A lone tryptophan sits in the largely helical binding site of this target, a DNA-binding helix-turn-helix protein from Providencia. The starting design, a 67-residue minibinder, met the site with its first and third helices. All complexes here were modelled, and all binding outcomes are predictions drawn from them, not measurements.

Target: MMTSTTKATLAISPENYFGHPPEKRITAKQLNEATGLFIRQKRIELGLNGSDLGRLLNVSQQQISRYERGITSLTLHQLEQFLRALAVSWESFIREVIHPLCLISQDGQGKLVAESPFL

Starting binder and initial lead: PLSEEEAARMYRGMYDILLIFLEQAEEQERRRRYYYYYYYYYESELFEKELRIFMRVMRIFMRIFLQ

Folding the sequences together gives this model.
């Protein structure tokens, strides 16, 4: 059964606007790791430790660590709560996480070339 | 400025990322071991909340990169 909400998602699908879709897809692993790194970076910029952020979000410091390492996935609602706690916008998330992931979807995995060839 | 091909790639990438988030919400609800409640998830306030954020984030993205 297709709800009105599911129909809206299909109505904006890329196939409706741009013809053939790209073959490659961004993985959940890539997304969760990039999202977790963003959360960690913004937490550190605010001078918060994991316990501080956990208190703001009513989760344990251990759970914060799991989110930041990309081990635990997030819903959009949960991510929005993180963004609010970190005082960052959806625009910042789009520019710093989503946009870079979109650029890597076809080849190099989006990994930064290591600045040095250390172990 | 984005070419037509670049715009299509960017739009598809953003759409795919947001679908991953929707899939993660479905999986979290399934793992609550309320299998019968999963059939009703798409009619629930939880799914409606996720889709509302999805649409808002998509609109912000399009304003930034596809306008």
């Amino acid at each position: 059964m297709m709800t009105s909400t599911t129909k809206a998602t299909l109505a904006i699908s890329p196939e409706n606007y741009f013809g053939h879709p790209p073959e490659k897809r961004i993985t959940a692993k890539q997304l969760n790791e990039a999202t977790g790194l963003f959360i960690r970076q913004k937490r550190i910029e605010l001078g918060l430790n994991g316990s501080d952020l956990g208190r703001l979000l009513n989760v344990s410091q251990q759970q914060i660590s799991r989110y930041e390492r990309g081990i635990t996935s997030l819903t959009l609602h949960q991510l929005e709560q993180f963004l609010r706690a970190l005082a960052v916008s959806w625009e910042s998330f789009i520019r710093e996480v989503i946009h870079p992931l979109c650029l890597i979807s076809q080849d190099g995995q989006g990994k930064l070339v290591a600045e040095s060839p250390f172990l | 400025p984005l070419s037509e091909e670049e715009a299509a790639r960017m739009y598809r990438g953003m759409y795919d990322i947001l679908l991953i988030f929707l899939e993660q919400a479905e999986e979290q609800e399934r793992r609550r071991r309320y299998y019968y409640y999963y059939y009703y998830y798409y009619e629930s306030e939880l799914f409606e909340k996720e889709l509302r954020i999805f649409m808002r984030v998509m609109r912000i993205f399009m304003r930034i990169f596809l306008q």

## Step 1: A7L and F65K

Binder Ala7 grazed target Phe18, and binder Phe65 rested against target His99. The edits seemed to leave predicted affinity about where it was, and were not kept. Leu7 found no steady partner and Lys65 only brushed the histidine, suggesting that the phenyl ring had contributed little.

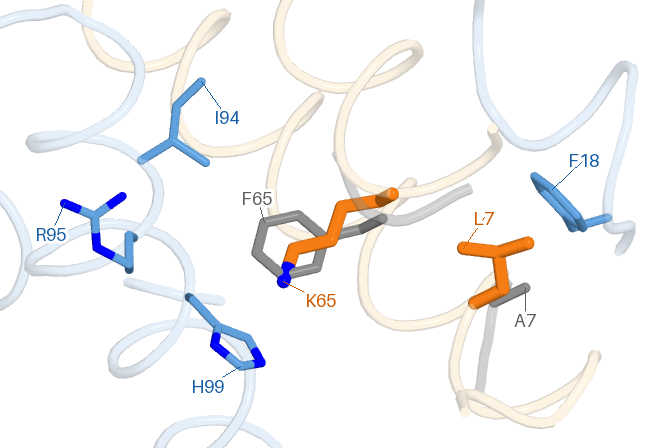
F65K and A7L with target Phe18 and His99, showing old side chains in gray, new ones in orange and target residues in blue. The close-ups each come from a single predicted structure, whose polar contacts are dashed; some don't hold up in repeat predictions, and the text doesn't count them.

## Step 2: M14L and E50V

Binder Met14 lay against target Ile98, while binder Glu50 hydrogen-bonded to target Thr75 and the backbone of Leu76 and His77. The pair was predicted to harm binding and was dropped. Both replacements made only glancing contact, and the binder shifted. Valine's side chain cannot accept hydrogen bonds, a likely part of the cost.

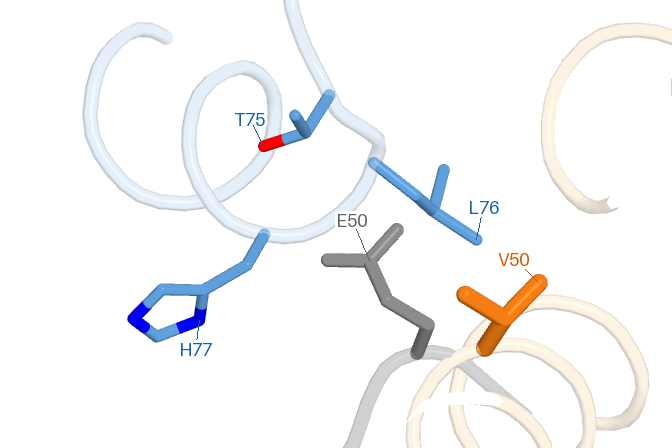
E50V beside target Thr75, Leu76 and His77.

## Step 3: M10F, R56Y and F61H

Binder Met10 touched target His99 and Cys102, Arg56 formed a salt bridge with target Glu80, and Phe61 met target Ile94. In the model, these edits made the binder far less sticky, and the current lead stood. Phe10 additionally reached target Leu103, Tyr56 traded the salt bridge for target Trp90, and His61 kept its neighbour. The lost charge pair or a polar ring against isoleucine could be responsible.

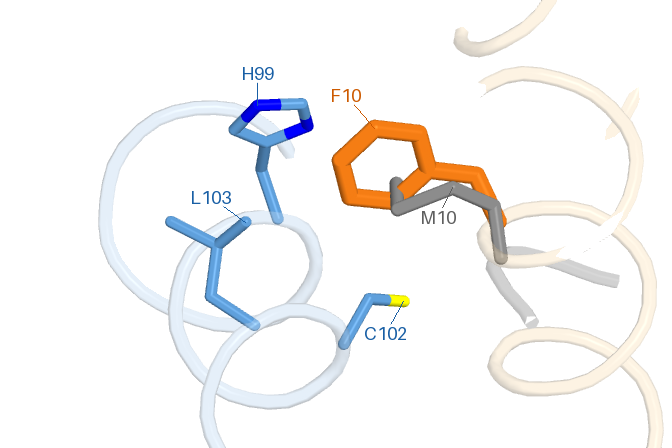
M10F beside target His99, Cys102 and Leu103.

## Step 4: L19H, A25F and E50D

Binder Leu19 skimmed target Thr9, Ala25 touched target Thr75, and Glu50 gripped the target from Thr75 to His77. Predicted affinity appeared about the same, so the edits were set aside. Phe25 reached target His77, and Asp50 preserved the backbone hydrogen bonds. A shorter carboxylate could apparently do the same job.

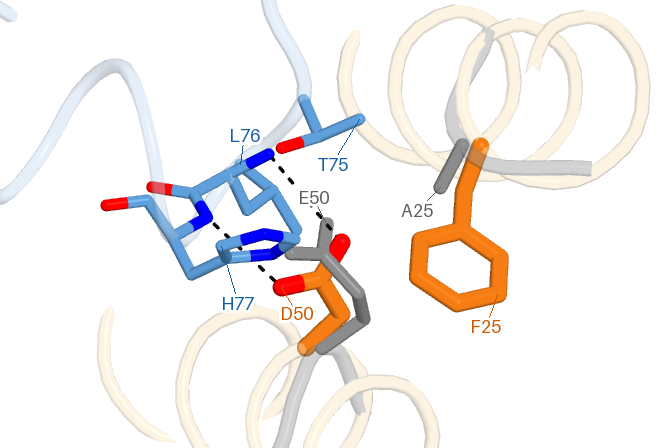
E50D and A25F with target Thr75, Leu76 and His77.

## Step 5: M10L and K49H

Binder Met10 sat against target His99 and Cys102, and Lys49 against target His77. Together the edits were predicted to benefit binding greatly, and this design became the current lead. Leu10 kept the same partners, His49 added a hydrogen bond to target His77, and binder Phe61 gained contact with target His99 and Cys102. The new bond, snugger packing or both may explain the gain.

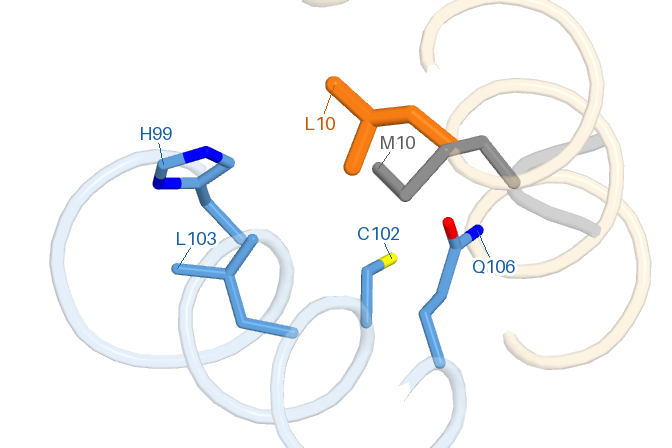
M10L among target His99, Cys102, Leu103 and Gln106.

## Step 6: Y11R, Y42E and F47L

In the current lead, Tyr11 touched target Phe18, Tyr42 touched target Lys7, and Phe47 had no steady partner. The modelled binder was about as sticky as before, and the edits were left behind. None of the new side chains held a target contact and the binder moved, so these aromatics were probably dispensable.

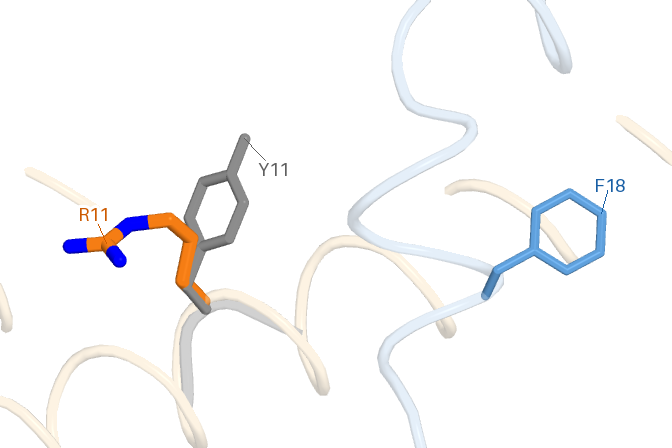
Y11R with target Phe18.

## Step 7: R12H, Y15M and E43K

Binder Arg12 brushed target Phe18, Gly19 and Pro21, Tyr15 leaned on target Pro14, and Glu43 made no lasting contact. Computed affinity came out far lower, and the edits were discarded. The binder shifted, with His12 and Lys43 unengaged and Met15 only grazing target Ile12. Aromatic rings stack well on proline, making the lost tyrosine a plausible cause.

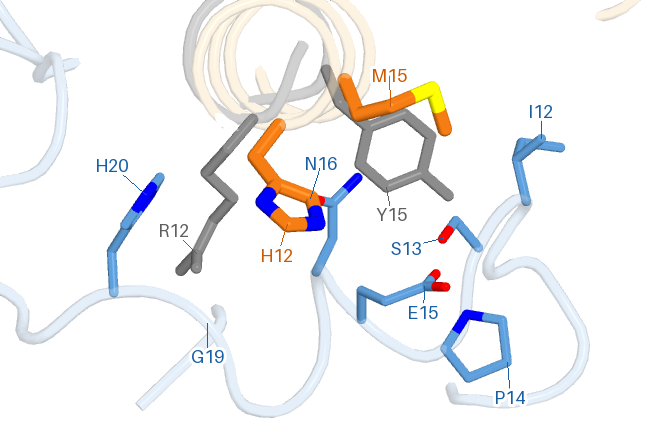
R12H and Y15M near target Ile12, Pro14 and Gly19.

## Step 8: G13A, F61Y and F65Y

Binder Gly13 scarcely reached target Cys102, while Phe61 and Phe65 lay along the target helix bearing Ile94 and His99. These edits were predicted to help binding, and all joined the current lead. Ala13 settled against target Cys102, Tyr61 kept its packing and hydrogen-bonded to target His99, and Tyr65 stayed on the same helix. The added bond may have helped, as may alanine's greater helix propensity.

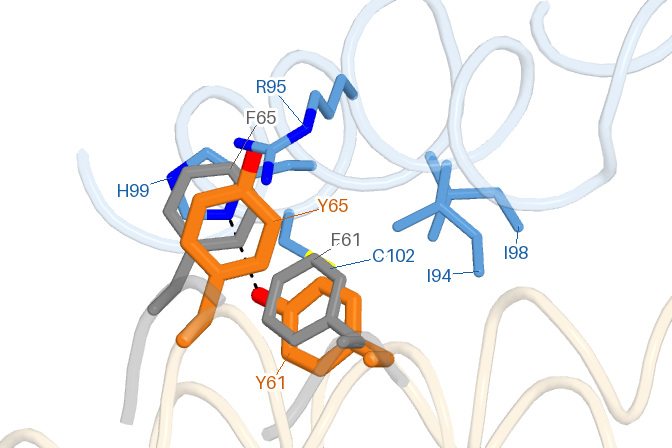
F61Y and F65Y along target Ile94, Ile98, His99 and Cys102.

## Step 9: L46M, E50V and M58R

Binder Leu46 and Met58 had no steady partners, whereas Glu50 bonded to target Thr75 and the adjoining backbone. The edits left the modelled binder far less sticky and were rejected. Arg58 gained a hydrogen bond to target Tyr17, but Val50 offered only nonpolar contact with target Leu76. Suspicion again fell on the missing carboxylate.

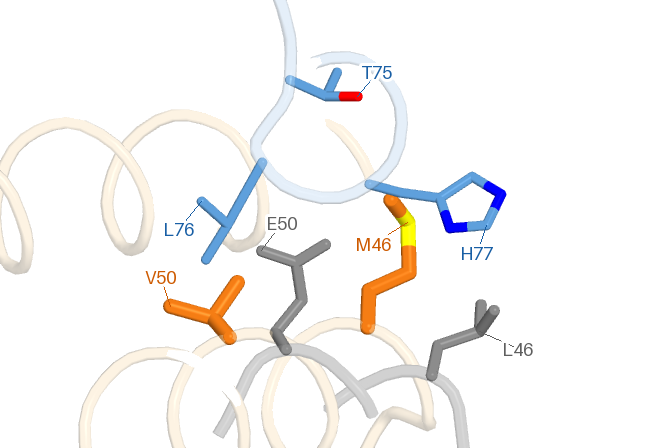
E50V and L46M with target Thr75, Leu76 and His77.

## Step 10: Y15L and Q24D

Binder Tyr15 touched target Pro14 and bonded to the backbone of target Thr9, while Gln24 bonded to target Asn32 and the backbone of target Leu74. Predicted affinity fell sharply, so the current lead stayed. Leu15 lost steady contact, and Asp24 bonded to target Ser73 instead. Losing the tyrosine, or placing a charge against that loop, could account for the fall.

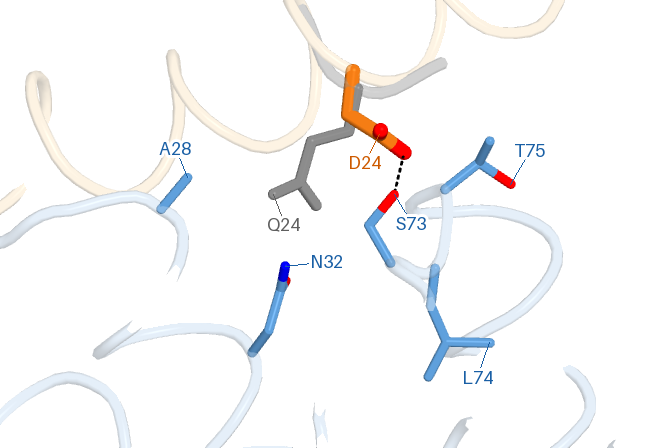
Q24D near target Asn32, Ser73 and Leu74.

## Step 11: I17W and F54W

Binder Ile17 nestled among target Ile26, Leu31, Leu101 and Cys102, and Phe54 touched target Leu76. The pair was predicted to be very detrimental and was not kept. Trp17 retained only target Leu31 of those neighbours, reaching target Leu76 and Ile98 instead, while Trp54 made little contact. Binder Phe21 lost target Phe93, suggesting that the added bulk disturbed the core.

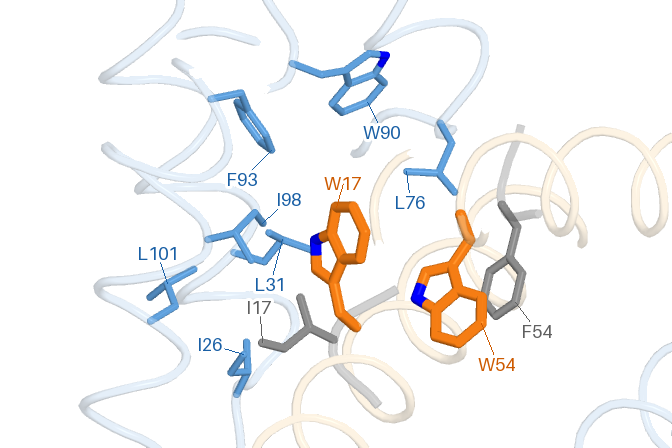
I17W and F54W among target Ile26, Leu31, Leu76 and Ile98.

## Step 12: Q24I and L46M

Binder Gln24 bridged target Asn32 and Leu74, and binder Leu46 remained unengaged. The model showed a binder neither clearly more nor less sticky, and the current lead held. Ile24 lay against target Ser73 and Thr75 without hydrogen bonds. The glutamine's bonds thus seemed replaceable, pointing to Y15L or the aspartate's charge in step 10.

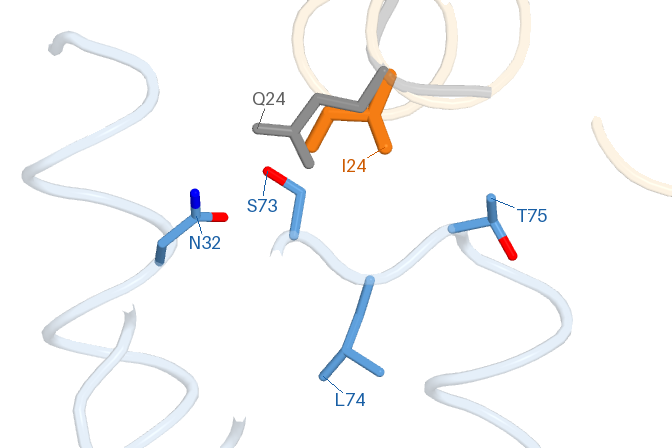
Q24I near target Asn32, Ser73 and Thr75, with the old binder laid onto the new pose.

## Step 13: A13Y and E48F

Binder Ala13 touched target Cys102, and Glu48 had no stable contact. Expected affinity hardly moved, and neither edit was retained. Tyr13 extended to target Pro22, Ser105 and Gln106, while Phe48 stayed free. The contacts do not explain why this wider reach brought no gain.

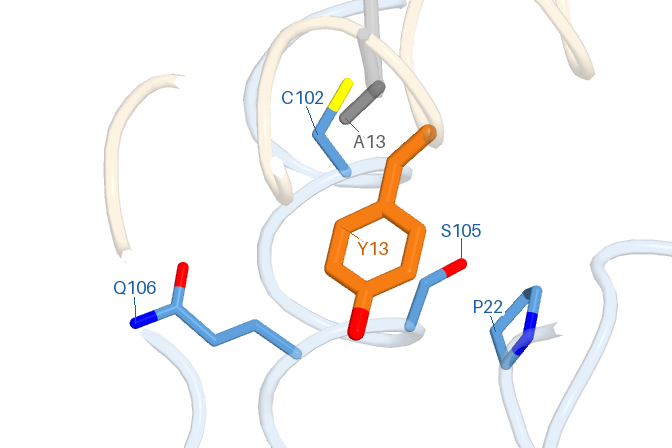
A13Y with target Pro22, Cys102, Ser105 and Gln106.

## Step 14: L18I and E50R

Binder Leu18 grazed target Ile98, and Glu50 held the backbone of target Leu76 and His77. The edits were predicted to damage binding badly and were dropped. Ile18 remained marginal, and Arg50 turned to target Thr5. Backbone amides at the start of a helix favor an acid, so arginine was probably a poor match.

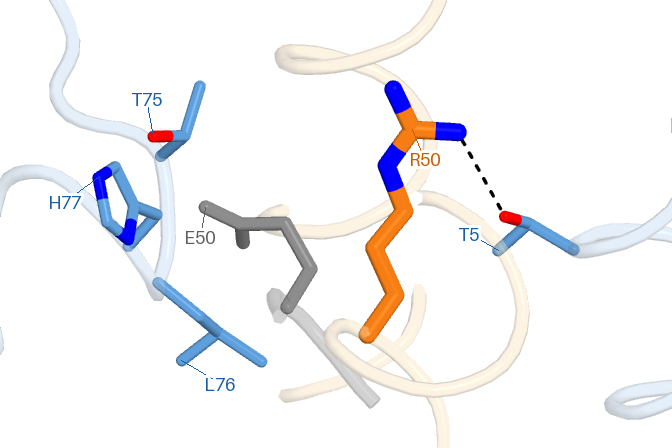
E50R with target Thr5, Thr75, Leu76 and His77.

## Step 15: L46M and R56K

Binder Leu46 lacked a partner, and Arg56 paired with target Glu80. Modelled stickiness was about the same, leaving the current lead in place. Met46 stayed unengaged and Lys56 preserved the salt bridge, so either positive side chain seemed to serve.

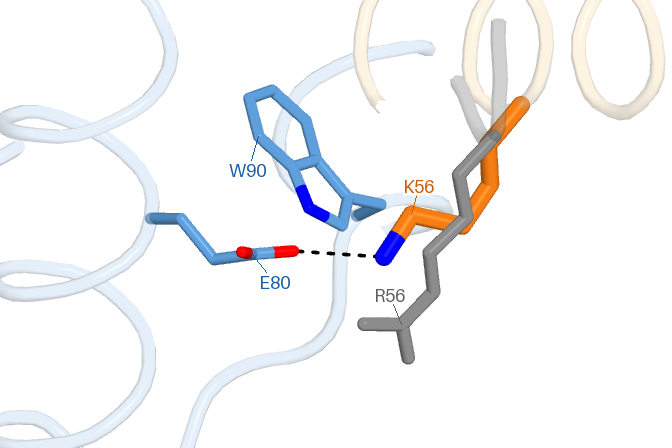
R56K beside target Glu80 and Trp90.

## Step 16: L10N, R12M and Y65R

Binder Leu10 touched target His99 and Gln106, Arg12 met target Pro14 and Phe18, and Tyr65 covered target Ile94 and His99. Predicted affinity was far lower, and the edits were rejected. Asn10 bonded to target Gln106, Met12 touched target Pro14 and Tyr17, and Arg65 disengaged. The binder shifted and its Tyr15 and Tyr61 lost their hydrogen bonds, perhaps because packing around target His99 had loosened.

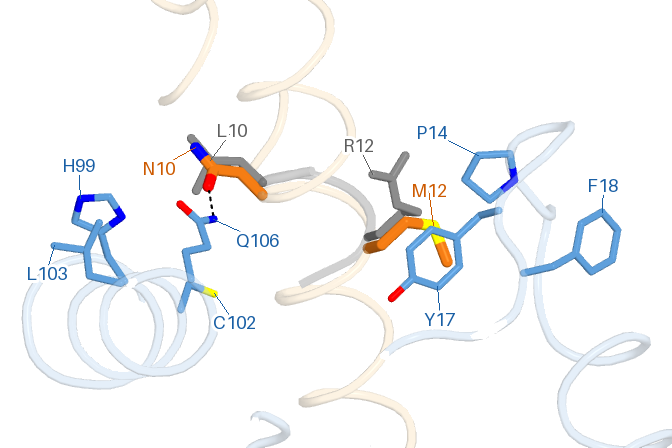
R12M and L10N with target Pro14, Tyr17, His99 and Gln106.

## What the target wants

The best design came from step 8. It carried M10L, G13A, K49H, F61Y and F65Y, and was predicted to bind far better than the start, with a confidently modelled interface.

Final binder: PLSEEEAARLYRAMYDILLIFLEQAEEQERRRRYYYYYYYYYESELFEHELRIFMRVMRIYMRIYLQ

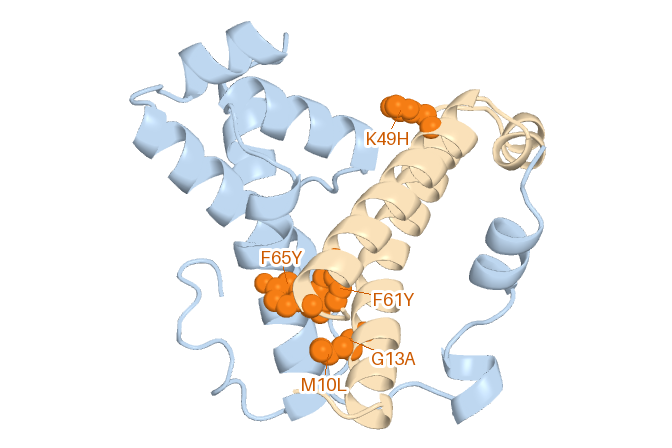
The final complex, with the target pale blue, the binder pale orange and side chains that differ from the start as orange spheres.

Because edits always came in groups, preferences at single positions remain inferences. The predictions most consistently favored an acid at binder position 50, facing the backbone of target Leu76 and His77. They also favored tyrosine at 15 against target Pro14, and a moderately sized hydrophobic residue at 17, alongside the unedited binder Phe21 in the core. Around target His99, the favored binder combination was Leu10, Ala13, Tyr61 and Tyr65. Binder His49 suited target His77, and a positive charge at 56 suited target Glu80.

The predictions disfavored designs with valine or arginine at binder position 50, a nonaromatic residue at 15, paired tryptophans at 17 and 54, or polar replacements for both Leu10 and Tyr65. Extra contacts alone, as with binder Tyr13, did not ensure a predicted gain.